# Side-chain substitutions in a minibinder for a bacterial PPC domain-containing protein

The target was a bacterial PPC domain-containing protein.

Target sequence: MNFMAILHNVTSAGRWMGKLGRGDDLLESISLICRDNNIRLGRVEAIGAVEKAVLGYYHQQNRAYEFFSLDTPHEITSLMGNISLRDGEPMVHAHVMLSDEKGMVHGGHLAPGTIVFACELIIEAFDGPELNRGMDKETGLPLWNM

Starting binder sequence: SSEEQVKALAGQLGMDDKEQLKLYRQARILARDIGMTLEEFEKFLETVPGLSEADQAAAIAMYKVVIENEERKQQ

All structures and binding outcomes described here were computed rather than measured.

## 1. I29Y/Q74M

With I29Y/Q74M in place, the binder was predicted to underperform the reference, which was the starting design. The substitutions put a large aromatic side chain in the binder's second helix and replaced an amide with a hydrophobic thioether in its fourth. Neither sequence could be placed on the target with confidence, so contacts offered no explanation. Both substitutions were discarded.

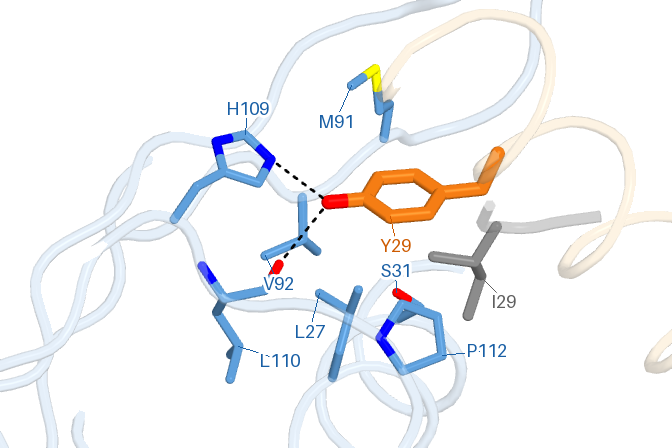
The binder's I29Y substitution near target Leu27, Met91, His109 and Pro112, with the old side chain in gray, the new one in orange and target residues in blue. Only one of the repeated predictions is pictured each time, with dashes for its possible hydrogen bonds; the text counts only contacts that most of the models share.

## 2. K22Y

Predicted engagement of the target by the K22Y variant waned. A flexible, positively charged side chain in the second helix had given way to a neutral aromatic one. The binder still lacked a reliable binding orientation, so the decline could not be traced to any interaction. Lys22 was retained.

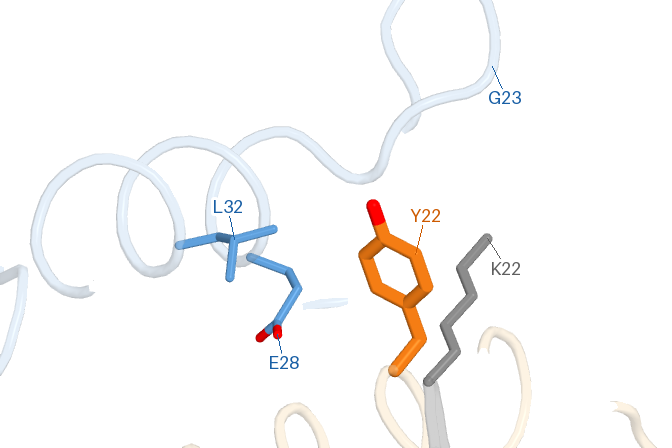
The binder's K22Y substitution near target Gly23, Glu28 and Leu32.

## 3. R32K

The short prediction for R32K was that binding would likely be worse. Lysine preserved the positive charge at this second-helix position but gave up the flat guanidinium group, which can donate hydrogen bonds in several directions. Whether that mattered was unclear, since the placement of both binders was uncertain. Arg32 stayed.

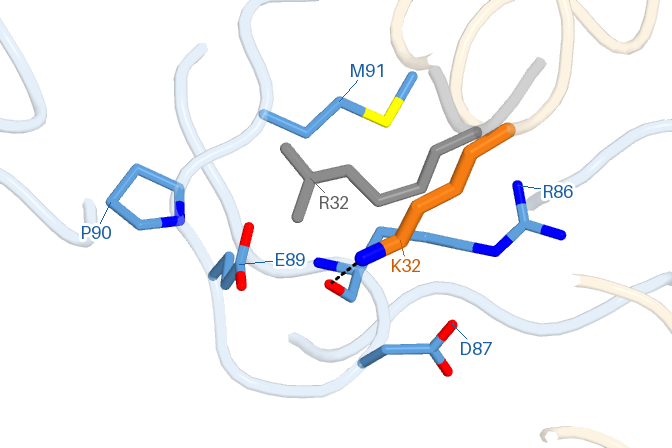
The binder's R32K substitution near target Arg86, Asp87, Glu89, Pro90 and Met91.

## 4. Q26N

Carrying Q26N, the binder was predicted to outperform the reference. The substitution shortened a side chain in the second helix by one methylene while keeping its amide. For the first time the model gave a well-defined complex, in which Asn26 rested against Pro112 in a target loop. The shorter side chain may have let the helix seat more closely, although Gln26 had left no trustworthy contacts for comparison. This variant became the reference.

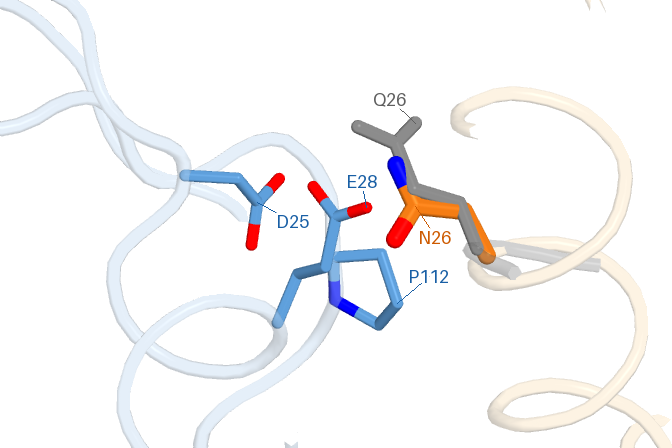
The binder's Q26N substitution near target Asp25, Glu28 and Pro112.

## 5. I34F/Q74R

Modelled engagement of the target intensified with I34F/Q74R. In the second helix, Ile34 had touched target Phe67 and Ala111. Phe34 kept those partners and also reached Tyr65 and His109, plausibly because a broad ring covered this aromatic patch better than a branched aliphatic group. In the fourth helix, Gln74 had only grazed target Arg86 and Asp87. Arg74 packed against Asp87 and formed a salt bridge with it, while coming close to the like charge of Arg86.

Binder Ile29 lost its contact with target Glu28, and binder Arg32 and Glu40 lost hydrogen bonds to the backbone of target Glu89 and Tyr65, respectively. The net gain could not be divided between the substitutions, and both were carried forward.

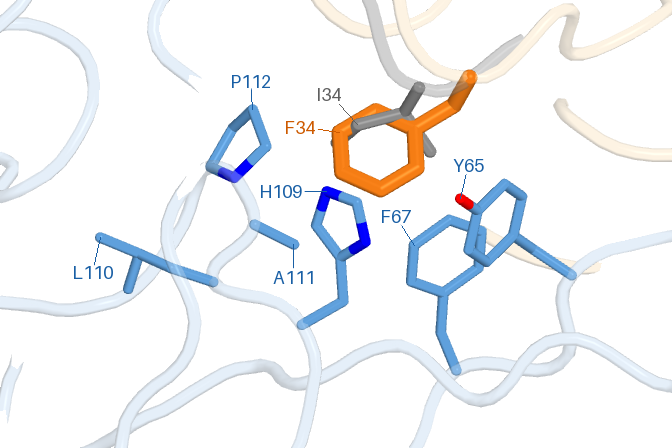
The binder's I34F substitution near target Tyr65, Phe67, His109 and Ala111.

## 6. F34Y/R74Q

The prediction for F34Y/R74Q, in brief, was much worse binding. The complex was no longer well defined. Returning to glutamine removed the charge that had paired with target Asp87, while tyrosine added a hydroxyl to the ring that had lain among target Tyr65, Phe67, His109 and Ala111. A hydroxyl needs both room and a hydrogen-bonding partner, and may have been awkward there, but either substitution could have caused the decline. Neither was kept.

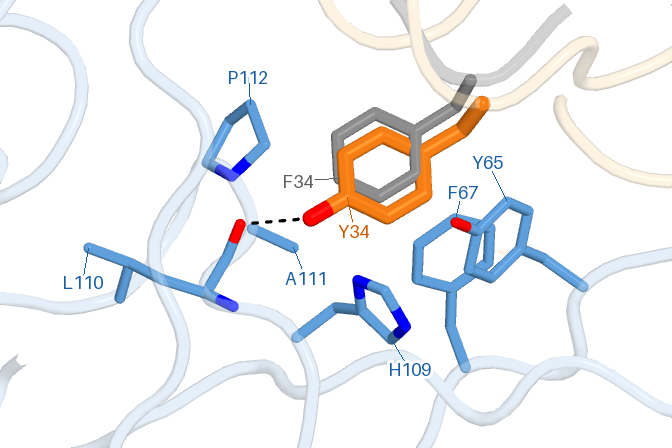
The binder's F34Y substitution near target Tyr65, Phe67, His109 and Ala111.

## 7. M36L

With M36L in place, the binder was predicted to surpass the reference. Position 36 lay in the loop after the second helix, and both methionine and leucine packed against target Phe67. The contacts changed elsewhere: binder Arg32 regained its hydrogen bond to the backbone of target Glu89, and binder Phe44 and Thr47 gained packing on target Pro112 and Phe67, respectively. Binder Lys22 lost its packing on target Glu28.

Leucine has fewer rotatable bonds than methionine and may have steadied the loop, helping the adjoining third helix settle onto the target. Leu36 joined the reference.

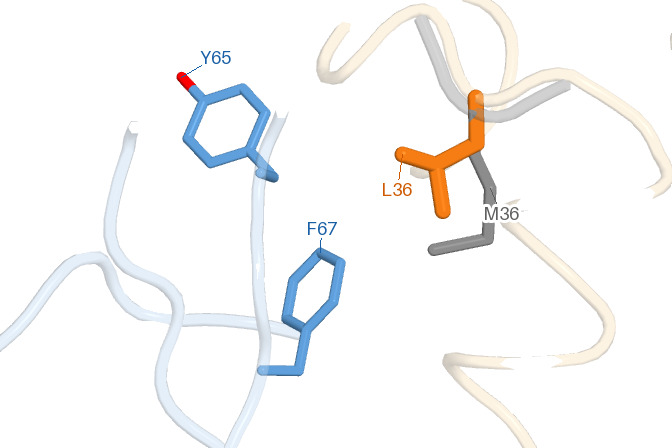
The binder's M36L substitution near target Tyr65 and Phe67.

## 8. R25E

Computed engagement of the target weakened in the R25E variant. Arg25, in the second helix, had packed on Glu28 and Leu32 of a target helix and formed a salt bridge with Glu28. Glutamate kept the packing but paired with target Arg35 instead. Binder Lys22 regained contact with Glu28, while binder Arg32 lost its hydrogen bond to the backbone of target Glu89.

The new salt bridge was evidently an inadequate replacement, perhaps because the charge reversal also left a carboxylate beside the acidic Glu28. Arg25 was retained.

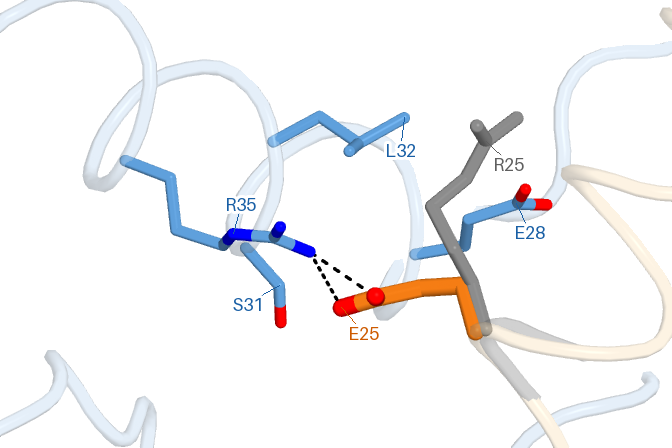
The binder's R25E substitution near target Glu28, Leu32 and Arg35.

## 9. K22R/F44Y/T47V

In short, K22R/F44Y/T47V was expected to bind better. Lys22 had made only glancing contact with target Glu28. Arg22 formed a salt bridge with it, packed on both it and target Asp25, and hydrogen-bonded to the backbone of target Gly23, as suited a longer side chain with more hydrogen-bond donors.

In the third helix, Tyr44 preserved the packing of Phe44 on target Val54, Phe67 and Pro112 and added a hydrogen bond to the Pro112 backbone. Val47, similar to threonine in shape but nonpolar, extended its packing from target Phe67 to Phe68 and kept its backbone hydrogen bond to target Ser69.

Binder Asn26 also gained a hydrogen bond to target Asp25, the backbone of binder Arg32 bonded to target Arg86, and binder Pro49 met target Lys52. All three substitutions entered the reference, with their separate contributions unresolved.

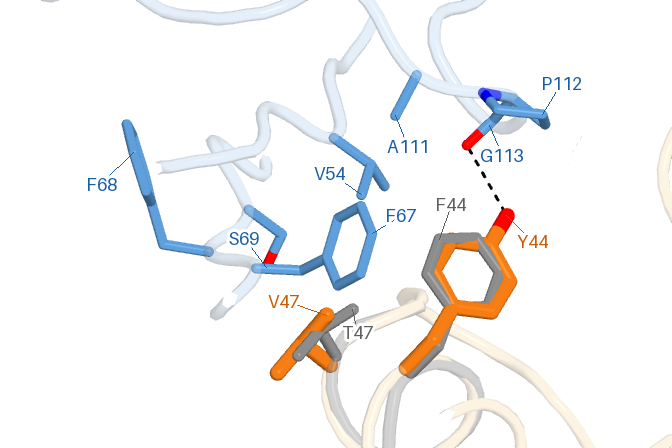
The binder's F44Y and T47V substitutions near target Val54, Phe67, Phe68, Ser69 and Pro112.

## 10. L23G/E71K

With L23G/E71K, the binder outperformed the reference in the predictions. One substitution removed a hydrophobic side chain from the second helix, and the other reversed a charge in the fourth. Neither position made persistent contact with the target before or after, so the interface did not explain the gain. An effect on helix arrangement or overall charge was possible, although glycine usually destabilizes a helix. Both substitutions were carried forward.

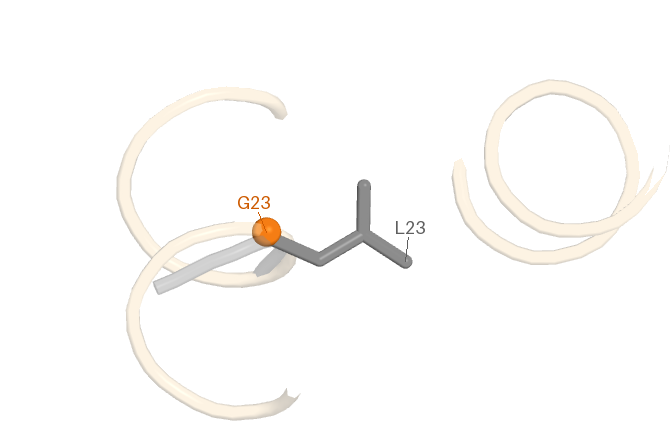
The binder's L23G substitution, with no target residue close enough to be drawn.

## 11. Q5E/K7R/G11A

Predicted engagement of the target by the Q5E/K7R/G11A variant persisted essentially unchanged. All three positions lay in the first helix and had no lasting contact with the target in either form. Binder Arg32 gained a salt bridge with target Glu89, but no clear overall benefit accompanied it. The reference stood.

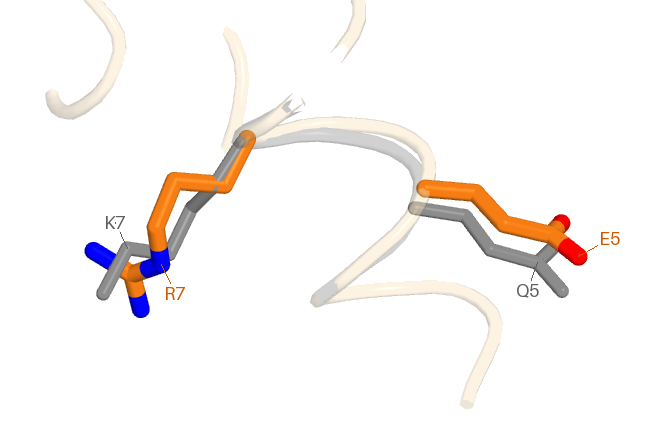
The binder's Q5E and K7R substitutions, with no target residue close enough to be drawn.

## 12. R22D/D33I/F34D

The short prediction for R22D/D33I/F34D was far worse binding. The model could no longer place the binder reliably. Asp22 put a negative charge where arginine had engaged target Asp25 and Glu28. Ile33 replaced an aspartate that had packed on target Met91, and Asp34 exchanged the ring in the target's aromatic patch for a small, strongly hydrated carboxylate.

Repulsion at position 22 and lost packing at position 34 were both plausible causes, and the effect of Ile33 could not be separated from them. All three were discarded.

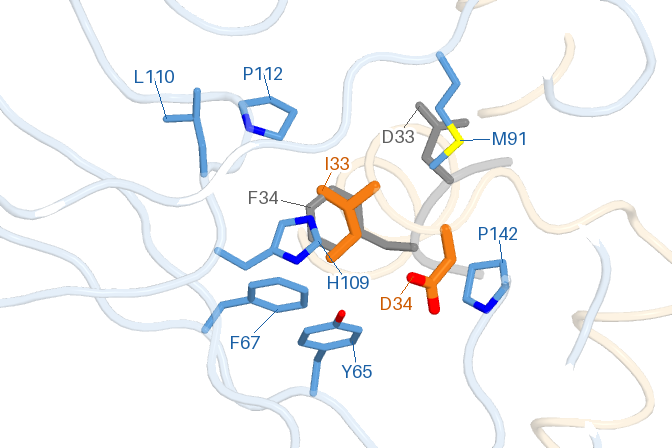
The binder's F34D and D33I substitutions near target Tyr65, Phe67, Met91 and His109.

## 13. G11A/A57Q

With G11A/A57Q in place, the binder was predicted to roughly match the reference. These positions, in the first and fourth helices, formed no stable contacts with the target before or after substitution. Alanine generally favors a helix more than glycine does, but neither variant containing Ala11 showed a clear advantage. The reference was unchanged.

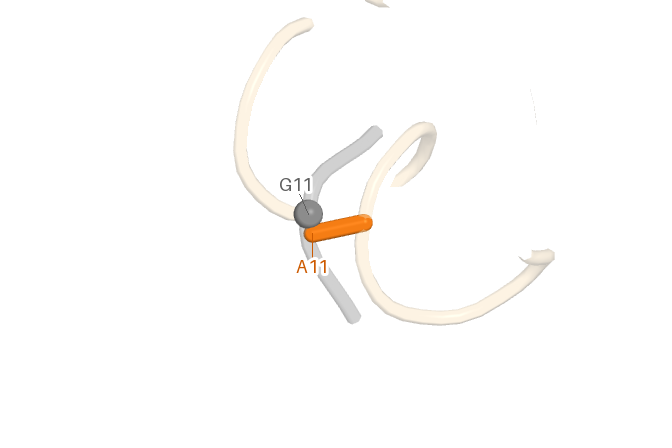
The binder's G11A substitution, with no target residue close enough to be drawn.

## 14. E19Q/F41V

Modelled engagement of the target waned with E19Q/F41V. Neither position 19 in the second helix nor position 41 in the third touched the target consistently in either sequence, leaving no direct explanation. Shrinking Phe41 may have loosened the binder's own packing, or the lost charge of Glu19 may have mattered. Both original residues stayed.

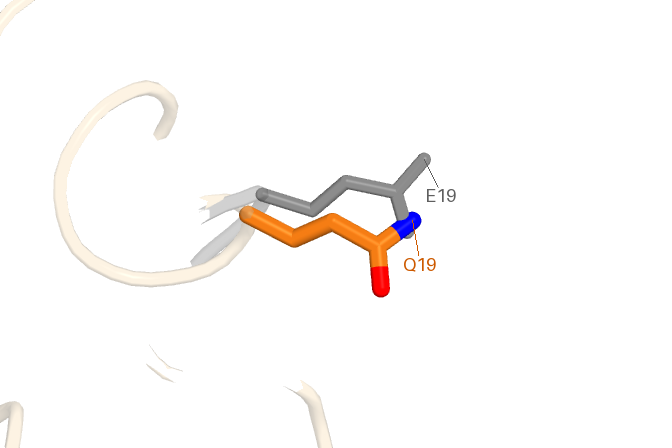
The binder's E19Q substitution, with no target residue close enough to be drawn.

## 15. R25S/F34Y/L36V

For R25S/F34Y/L36V, the computed verdict was much poorer binding. Ser25 still touched target Glu28 but lost the salt bridge with it and the packing on target Leu32. Tyr34 kept target Tyr65 and His109 and hydrogen-bonded to the backbone of target Leu110, yet gave up Phe67 and Ala111. Val36 packed on target Tyr65 and Phe67, as Leu36 did in the reference.

Binder Glu3 lost its salt bridge with target Arg35, and binder Arg22 its packing on target Asp25 and Glu28. These losses came alongside new contacts from binder Leu30, Arg32 and Glu40 to target Phe67, Glu89 and Ala64, respectively.

Both variants containing Tyr34 thus fared very poorly in the predictions. The hydroxyl may have drawn the ring out of position, although F34Y was never tested alone. None of the three substitutions was kept.

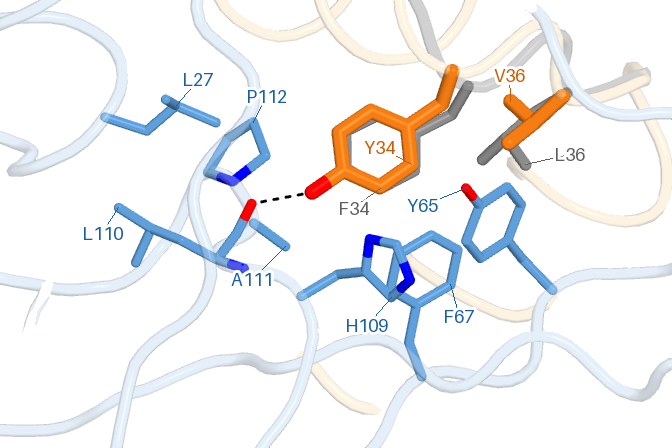
The binder's F34Y and L36V substitutions near target Tyr65, Phe67, His109, Leu110 and Ala111.

## 16. R22K/F34M

Bearing R22K/F34M, the binder was predicted to fall short of the reference. Lys22 packed on target Glu28 but lacked arginine's salt bridge, its contact with target Asp25 and its hydrogen bond to the target Gly23 backbone. Met34 reached target Tyr65, Phe67 and His109 but missed Ala111.

Binder Arg32 gained a salt bridge with target Glu89 as binder Lys73 lost its own. The salt bridge from binder Glu3 to target Arg35 and the hydrogen bond from binder Asn26 to target Asp25 also disappeared. Preserving charge and hydrophobicity was apparently insufficient when the side-chain shapes changed, though neither substitution could be singled out. Both were discarded.

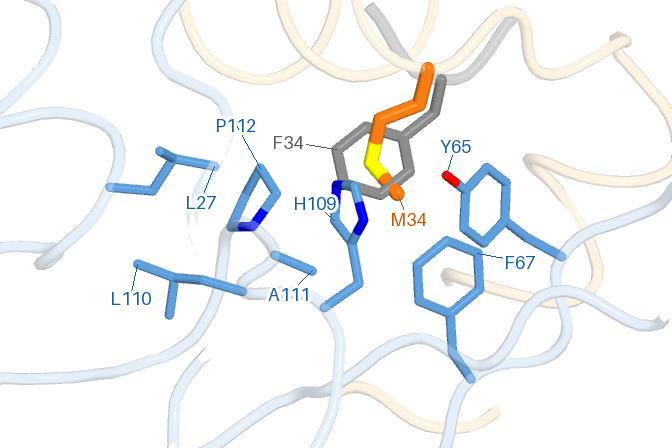
The binder's F34M substitution near target Tyr65, Phe67, His109 and Ala111.

## The resulting design

The best design overall was variant 10, which differed from the start by K22R/L23G/Q26N/I34F/M36L/F44Y/T47V/E71K/Q74R. It was predicted to bind far better than the starting design, and its interface was modelled with confidence.

Final binder sequence: SSEEQVKALAGQLGMDDKEQLRGYRNARILARDFGLTLEEFEKYLEVVPGLSEADQAAAIAMYKVVIENEKRKRQ

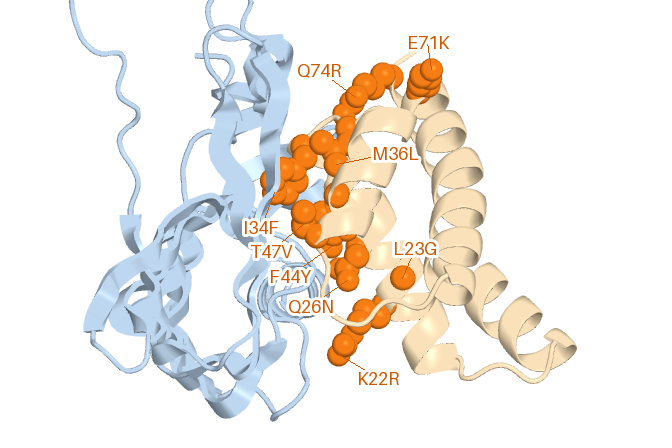
The whole final complex, with the target in pale blue, the binder in pale orange and the side chains that differ from the start as orange spheres.

## What the predictions favored for this target

At the center of the interface, the predictions favored nonpolar coverage of target Tyr65, Phe67, His109, Ala111 and Pro112. Binder position 34 did best with phenylalanine, supported by leucine at 36, tyrosine at 44 and valine at 47. The short amide of binder Asn26 bordered target Pro112, along with binder Ile29 and Leu30. Leu36 and Asn26 were the only gains isolated by single substitutions.

On either side, the favored design met acidic target residues with long, positively charged side chains. Binder Arg22 and Arg25 paired with target Glu28, binder Arg28 and Lys73 with target Glu89, and binder Arg74 with target Asp87. Binder Arg32 hydrogen-bonded to the backbone of target Arg86, Glu89 and Pro90, while binder Glu3 complemented target Arg35.

The predictions argued against an acidic residue at binder position 25 and, from the unsettled starting design, against tyrosine at 22 and lysine at 32. On the weaker evidence of combined substitutions, they also disfavored replacing Phe34 with tyrosine, methionine or aspartate, or giving up the arginines at 22 and 74. Positions away from the interface could shift the prediction in either direction, and an added hydrogen bond or salt bridge did not by itself make a better design.